# Substitutions in a minibinder against a Haloprofundus DUF7344 protein

The target is a DUF7344 domain-containing protein from Haloprofundus.

Target sequence: MTHDDTRTTEAIPPRVQLNGVFVTLASTTRRWLLLDLIERSPREERTVSEELAAVWGVDRGRVQTQLRHVHLPKLVAAGYVQWDETTGEIRRGPALSEVEPVLQLLDDNADSLPGRWP

Starting binder: PSEVEEFARILVAVVRRLRRSGDPEKRELADFLASQVEELAREEGIGITFEEYAERLDREARRQ

Predicted starting complex, target first:
């Protein structure tokens, strides 16, 4: 019963657990998807591909190919996303909560960012 | 410019804004983000300080 009082100090992960997070976030597509999953989970791969293609004015098939072969594998490996390749379902991964504060910080400062955010 | 450089420029802008606020908590956050910009530079093979990398990015932007 007395262990409940120590929960607060254990909630903050060490900085070493965030190693490589900003390399993973260096892609506009990956930032867009993570921000989207924070707001709306689960998502469907084809629908995400259609939305990305519309925003960037590019072919949906090319977007889906890059999403399936480049972006989703990287996000799954980082633990930010869970992806069912058979159904196309994309869900929050167990580590997404660790990067969410970083993404929210950047999103909150979007009006001062160079170029287009995300 | 690469996606890494574009993201680094985004982070530099945020660091500078937080540092201008005068708020100690925002300054601490800015220092954390500055360390992450240095990590991005190291991943690109560039082992310099945040200030030096930010200056380099500024120069590259003017040449474009």
């Amino acid at each position: 019963m007395t262990h409940d009082d120590t929960r607060t100090t254990e909630a903050i992960p060490p900085r070493v657990q965030l190693n490589g997070v900003f390399v993973t976030l260096a892609s506009t597509t990956r930032r867009w998807l993570l921000l989207d999953l924070i707001e709306r989970s689960p998502r469907e791969e084809r629908t995400v591909s259609e939305e990305l293609a519309a925003v960037w004015g590019v072919d949906r098939g090319r977007v889906q190919t890059q999403l399936r072969h480049v972006h989703l594998p990287k996000l799954v490996a980082a633990g930010y996303v869970q992806w069912d390749e058979t159904t196309g379902e994309i869900r929050r991964g167990p580590a997404l909560s660790e990067v969410e504060p970083v993404l929210q910080l950047l999103d909150d400062n979007a009006d001062s960012l160079p170029g287009r955010w995300p | 410019p690469s996606e890494v450089e574009e993201f680094a420029r985004i982070l530099v802008a945020v660091v500078r804004r937080l540092r201008r606020s005068g708020d100690p908590e925002k300054r601490e956050l800015a220092d954390f983000l500055a360390s992450q910009v240095e990590e991005l530079a190291r991943e690109e093979g560039i082992g310099i300080t945040f200030e030096e990398y930010a200056e380099r990015l500024d120069r590259e932007a003017r040449r474009q």

Every structure and outcome described here comes from computational prediction, not from measurement.

## The two helices around target Phe22

Round 1 tests Phe32Ile + Glu39Asn, both in binder helix 2, and scores about level with the starting design. Phe32 rests against target Arg15, whereas the smaller Ile only grazes target Leu18. Asn39 reaches target Asn19, where Glu had no steady partner. Binder Arg17 gains a hydrogen bond to target Asn109, and binder Glu43 leaves target Val23. These changes may cancel, and the starting design remains the parent sequence.

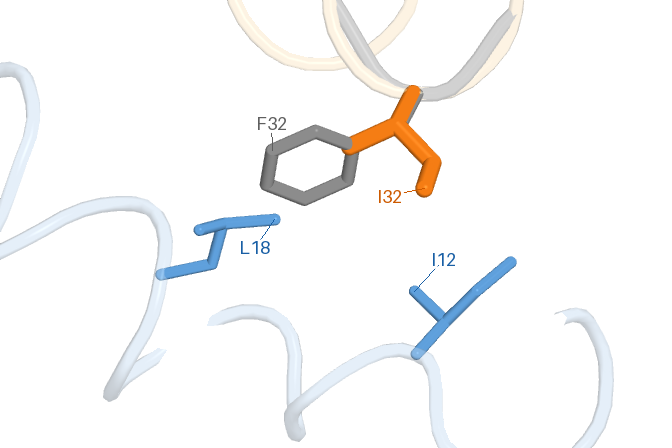
Phe32Ile near target Ile12 and Leu18, with the old binder laid onto the new pose; in the close-ups the old side chain is gray, the new one orange and target residues blue. Here and below, any dashes link polar atoms that lie close in one sampled model; the description keeps to bonds found in a majority of the models.

In round 2, Phe7Asp + Arg17Leu in helix 1 is expected to reduce affinity. Phe7 lies among target Phe22, Leu25, Ala26, Arg31 and Leu106. Asp forms a salt bridge with Arg31 but keeps only Ala26 of the other partners. Leu17 touches target Asn109, giving up Arg's salt bridge to Asp111 and hydrogen bond to Ser112, and the binder shifts. One new charge pair probably cannot repay the loss of a buried ring and these polar links.

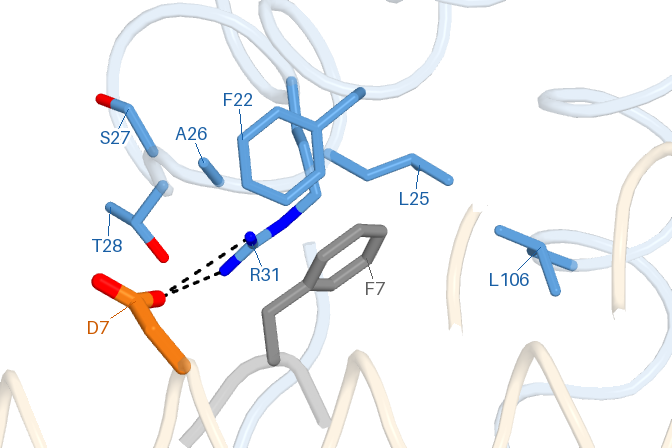
Phe7Asp among target Phe22, Leu25, Ala26, Arg31 and Leu106.

Round 3, Leu11Asp + Leu40Trp, scores far below the parent sequence and yields no reliable binding pose. In the parent, Leu11 contacts target Phe22 and Leu106, while Leu40 in helix 2 covers Phe22 and Val23. Burying a carboxylate among nonpolar groups is costly, so Asp11 is a likely cause, although the bulk of Trp40 may contribute.

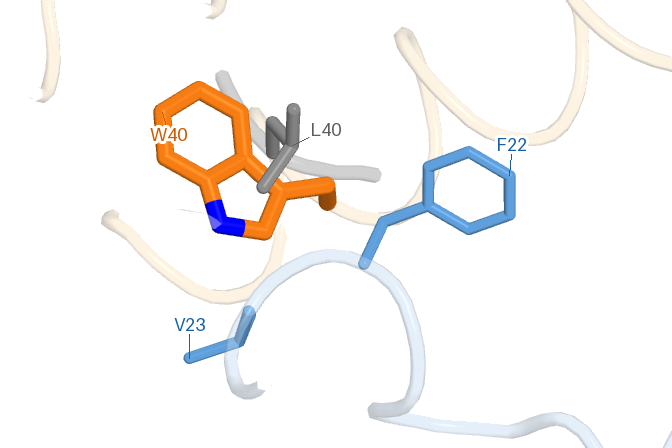
Leu40Trp beside target Phe22 and Val23, with the variant laid onto the parent's pose.

With Leu29Thr + Gln36Glu in round 4, predicted affinity is essentially unchanged, and the parent sequence stays. Leu29 leans on target Leu105, which the shorter Thr only brushes, along with target Glu10 and Ile12. Glu36 has nearly the shape of Gln and keeps its contact with target Phe22. Both positions appear to allow some polarity.

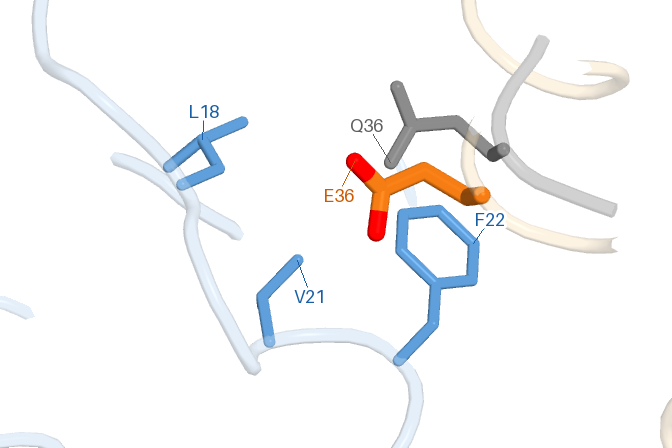
Gln36Glu near target Leu18, Val21 and Phe22.

## The first turns of helix 1 and the facing side of helix 2

The round 5 pair, Glu3His + Val4Ile, is predicted to destabilize the complex. Glu3 sits against target Ser27, but His makes only a glancing contact with Ala26. Position 4 skims Ala26 as either Val or Ile. The lost Ser27 contact may matter, as may the removal of a negative charge, which generally steadies the start of a helix.

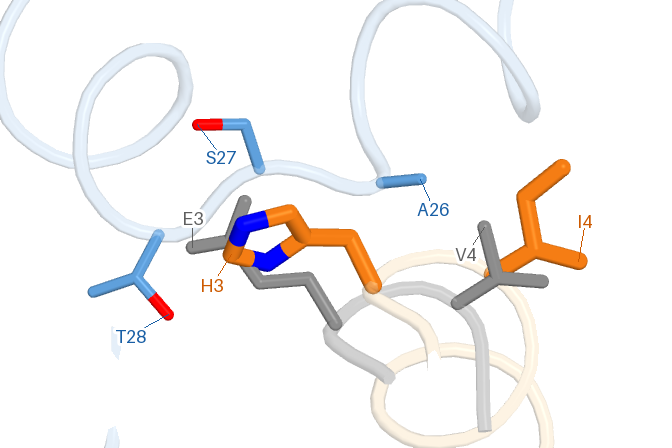
Glu3His + Val4Ile beside target Ala26, Ser27 and Thr28.

Round 6 reverses two charges with Glu3Lys + Arg9Glu, and the modelled interface deteriorates sharply, leaving the binder's placement uncertain. In the parent, Glu3 meets target Ser27 and Arg9 scarcely reaches target Pro114. Such light contacts do not explain so large a drop. Lys3 could be repelled by the nearby target Arg30 and Arg31, but that is conjecture.

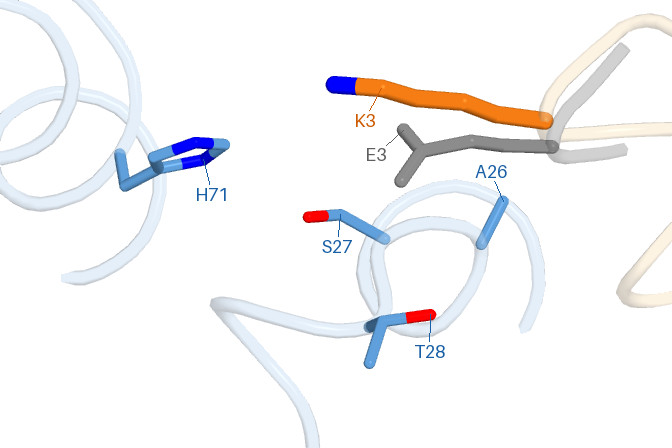
Glu3Lys with target Ala26, Ser27, Thr28 and His71.

In round 7, Phe7Trp + Phe32Glu scores below the parent sequence. Trp7 retains all of Phe's partners and adds a hydrogen bond to the backbone of target Phe22. Glu32 moves from target Arg15 to Leu18. Meanwhile binder Leu11 loses target Leu106, and binder Glu43 loses Val23. The larger ring may ease its neighbors away from the target, or the acid may sit poorly against a leucine.

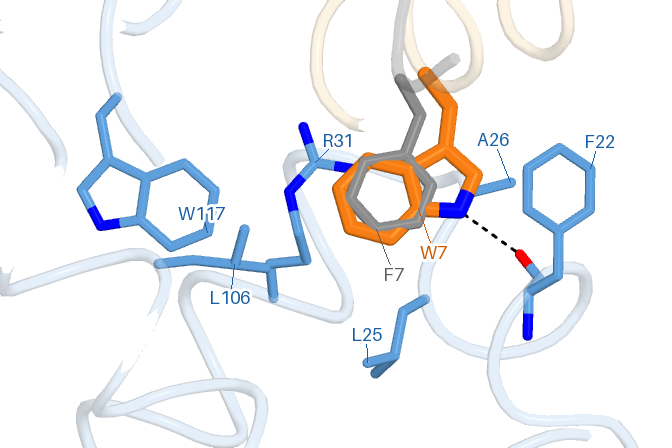
Phe7Trp among target Phe22, Leu25, Ala26, Arg31, Leu106 and Trp117.

Phe7Val + Ile10Trp, in round 8, is expected to reduce affinity greatly, and no dependable pose emerges. The parent's Ile10 nestles against Leu113, Pro114 and Trp117 in the target's C-terminal loop, one helical turn from Phe7. Val probably underfills the Phe7 pocket, while Trp may crowd the loop. Moving bulk between neighboring positions does not seem to preserve the fit.

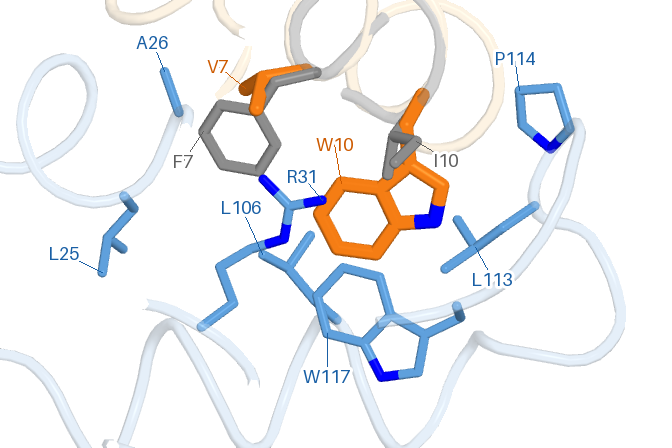
Phe7Val + Ile10Trp near target Leu25, Leu106, Leu113, Pro114 and Trp117, with the variant laid onto the parent's pose.

Round 9 applies Gln36Ile + Glu39Ala to helix 2 and scores far below the parent sequence, with no well-defined complex. Gln36 normally lies against target Phe22, and Glu39 has no consistent contact. Since Glu36 and Asn39 were tolerated earlier, the branched Ile or the loss of polar surface may be responsible. The contacts alone do not settle it.

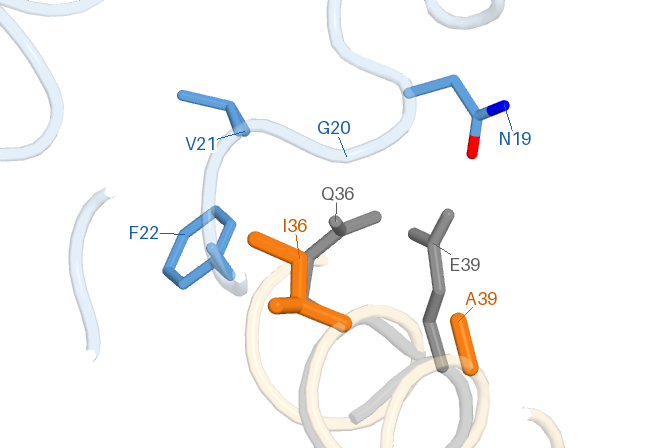
Gln36Ile + Glu39Ala near target Asn19, Gly20, Val21 and Phe22, with the variant laid onto the parent's pose.

For round 10, Glu3Thr + Ile10Val is predicted to destabilize the complex severely, and the pose is again unreliable. Val is just one carbon smaller than Ile, yet that could loosen the contact with target Leu113, Pro114 and Trp117. Thr also removes the charge and reach of Glu3 beside target Ser27, so the loss cannot be assigned to either alone.

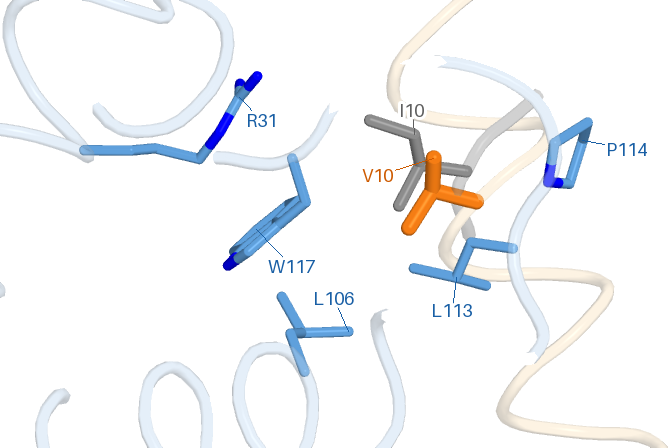
Ile10Val with target Arg31, Leu106, Leu113, Pro114 and Trp117.

## The edges of the hydrophobic patch

In round 11, the modelled interface deteriorates with Glu3Met + Phe32Met. Met3 keeps target Ser27 and adds Ala26, while Met32 leaves Arg15 and only just reaches Val102. Binder Val14 gains target Leu106, and binder Arg17 gains a hydrogen bond to Asn109. These additions do not account for the decline, though it fits a preference for Glu at position 3.

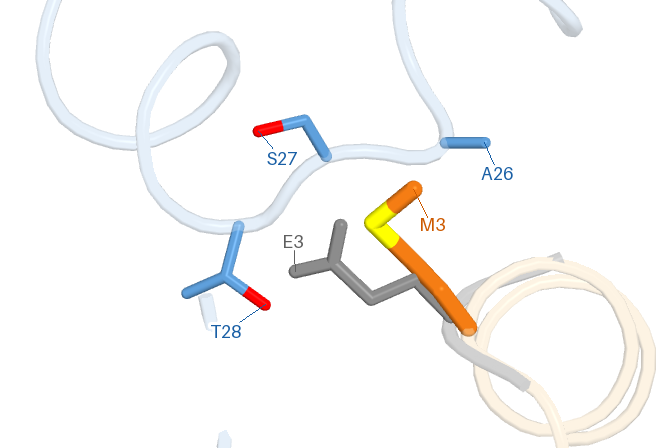
Glu3Met beside target Ala26, Ser27 and Thr28.

Round 12, Phe32Trp + Gln36Tyr, is expected to reduce affinity. Trp32 trades target Arg15 for Ile12, Pro13 and Val102, and Tyr36 extends beyond Phe22 to Val16, Leu18 and Val102. However, binder Leu33 loses target Phe22, and binder Leu40 and Glu43 both lose Val23. The large rings may prop helix 2 away from its former seat.

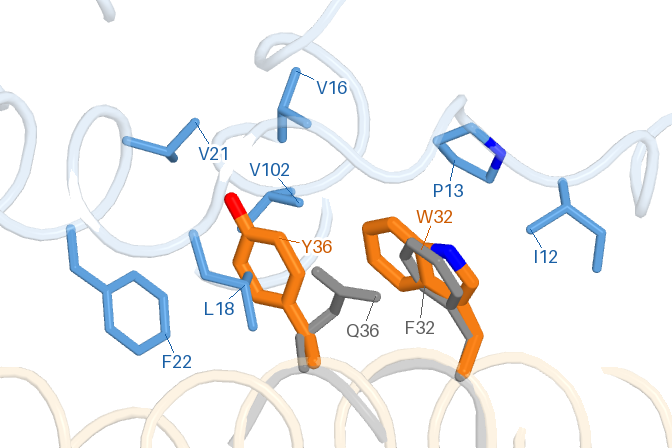
Phe32Trp + Gln36Tyr among target Ile12, Pro13, Val16, Leu18, Phe22 and Val102, with the old binder laid onto the new pose.

Val14Trp + Gln36Trp scores below the parent sequence in round 13. Val14 has only faint contacts, whereas Trp14 presses on target Leu106, Leu113, Pro114 and Trp117. Trp36 spreads from target Phe22 onto Leu18, Val21, Leu25 and Val102. The binder shifts, and although its Glu3 gains a salt bridge to target Arg30, Phe7 loses Leu106 and Ile10 loses Leu113 and Trp117. The new rings seem to displace existing anchors instead of supplementing them.

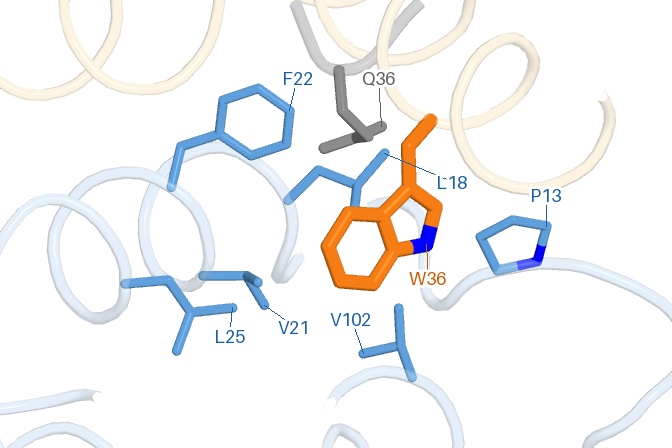
Gln36Trp among target Pro13, Leu18, Val21, Phe22, Leu25 and Val102.

## Helix 1 along the target's C-terminal segment

Round 14 introduces Arg17Lys + Leu40Tyr, which is expected to enhance affinity. Lys17 gives up Arg's links to target Asp111 and Ser112, instead lying against Asn109 and hydrogen bonding to it. Tyr40 keeps target Phe22 but not Val23. Binder Val4 and Ala8 close onto Phe22 as Leu33 and Gln36 leave it, Glu43 leaves Val23, and Glu3 now hydrogen bonds to target Thr28. Closer seating of helix 1 may explain the gain, though neither substitution is tested alone. This variant becomes the parent sequence.

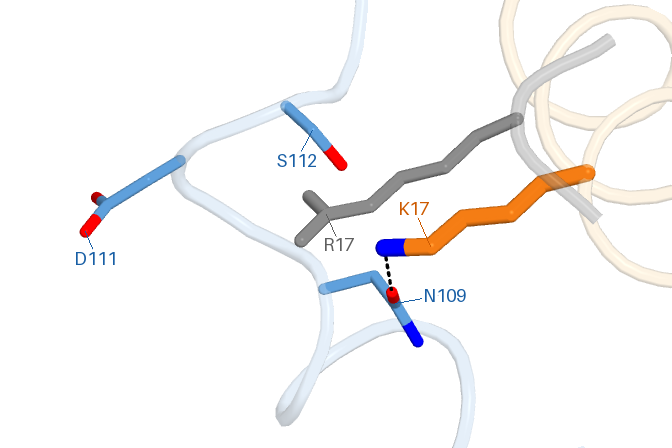
Arg17Lys beside target Asn109, Asp111 and Ser112.

In round 15, Glu3Lys + Ile10Ala scores far below the new parent sequence, and the binder has no trustworthy placement. Lys cannot accept hydrogen bonds as Glu3 does at target Thr28. Ala probably leaves a gap against target Leu113, Pro114 and Trp117. Either change could loosen helix 1.

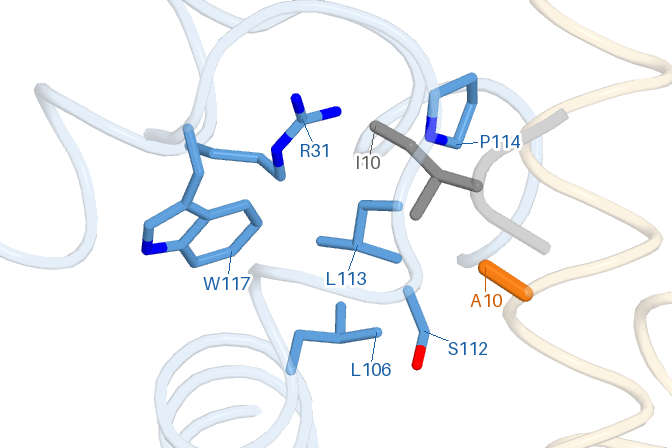
Ile10Ala with target Arg31, Leu106, Ser112, Leu113, Pro114 and Trp117.

Arg9Lys + Leu11Glu, in round 16, is predicted to destabilize the complex strongly, again without a credible pose. Lys preserves the charge at a position that hardly meets target Pro114. Glu, by contrast, replaces the Leu that spans target Phe22 and Leu106. As in round 3, an acid at this nonpolar site is the likelier cause.

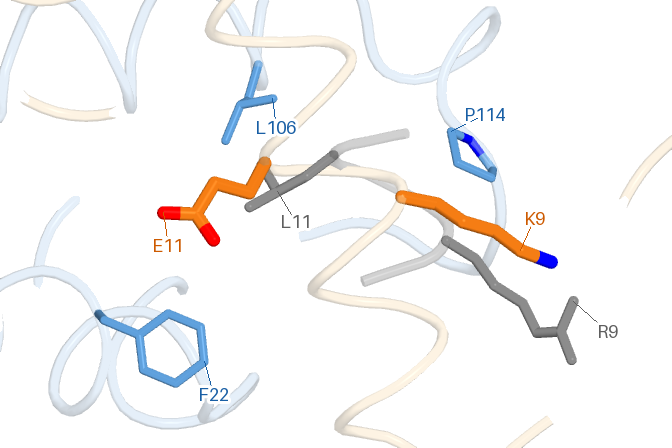
Arg9Lys + Leu11Glu near target Phe22, Leu106 and Pro114.

The modelled interface improves in round 17 with Ile10Met + Leu18Phe. Met10 keeps target Leu113, Pro114 and Trp117, and its flexible, unbranched chain may follow the loop more closely. Phe18 retains Leu's contact with target Leu105 and adds Asn109. Binder Lys17 gains a hydrogen bond to target Ser112, and binder Lys26 and Leu29 reach Leu105 and Pro101, respectively. Binder Glu3 loses its hydrogen bond to Thr28, and Ala13 leaves Pro114. Broader coverage of the target helix around Leu105 plausibly outweighs those losses, and both substitutions enter the parent sequence.

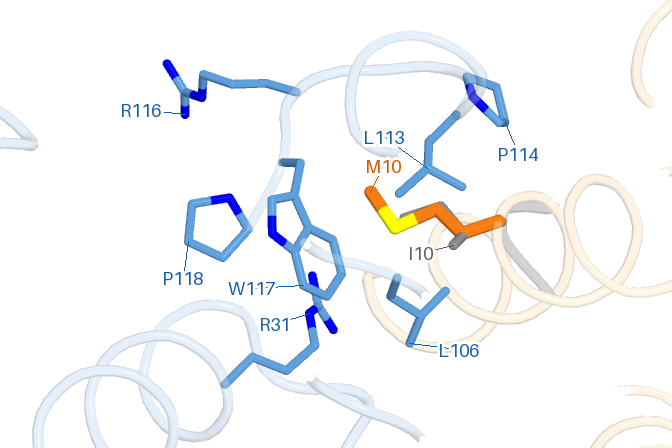
Ile10Met among target Arg31, Leu106, Leu113, Pro114, Arg116, Trp117 and Pro118.

Round 18, Phe7Ile + Met10Gln, is expected to reduce affinity substantially. Ile7 holds target Phe22 and Leu25 but loses Ala26, Arg31 and Leu106. Gln10 hydrogen bonds to the backbone of target Pro114 and Arg116 but no longer meets Trp117. Binder Val14, Lys26 and Leu29 also lose contacts with the helix spanning target Pro101 to Leu106. The new hydrogen bonds apparently do not make up for the lost nonpolar packing.

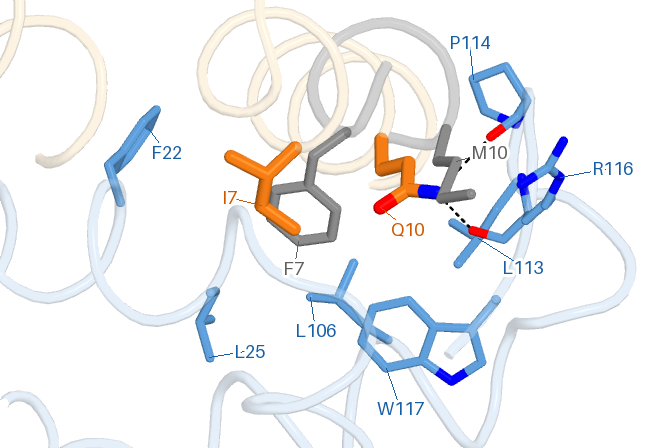
Phe7Ile + Met10Gln among target Phe22, Leu25, Leu106, Leu113, Pro114, Arg116 and Trp117.

## The whole interface

The best design comes from round 17 and carries Ile10Met + Arg17Lys + Leu18Phe + Leu40Tyr. It scores far above the starting design, with a confidently predicted interface.

Final binder: PSEVEEFARMLVAVVRKFRRSGDPEKRELADFLASQVEEYAREEGIGITFEEYAERLDREARRQ

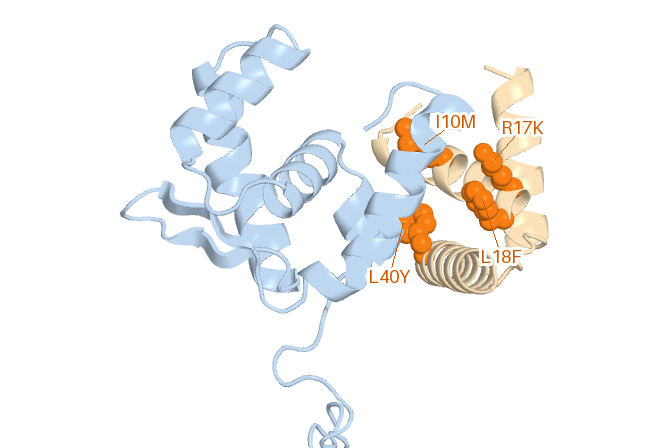
The final complex, with the target in pale blue, the binder in pale orange and side chains that differ from the start as orange spheres.

The predictions favor a binder whose helix 1 covers the nonpolar surface from target Phe22 through Leu106 to Trp117. They favor Phe at binder position 7, a medium-sized hydrophobic chain such as Met at 10, and Leu at 11, with small Val4 and Ala8 against target Phe22 and Val14 against Leu105 and Leu106. At the rim, the preferred combination is Lys17, hydrogen bonding to target Asn109 and Ser112, with Phe18 over Leu105. Glu is the safest choice at position 3, since every variant replacing it scores lower, although its contacts do not fully explain why.

On helix 2, the favored design places Leu29, Phe32 and Leu33 along target Pro101, Val102 and Leu105, Gln36 in a hydrogen bond with the Val21 backbone, and Val37 and Tyr40 against Phe22. Because substitutions come in pairs, individual preferences remain inferences. The predictions argue against acids at binder positions 7 and 11, smaller side chains at 7 and 10, a polar one at 10, and oversized rings at 10, 14, 32 or 36. Added contacts appear to help only when the anchors of helix 1 stay seated.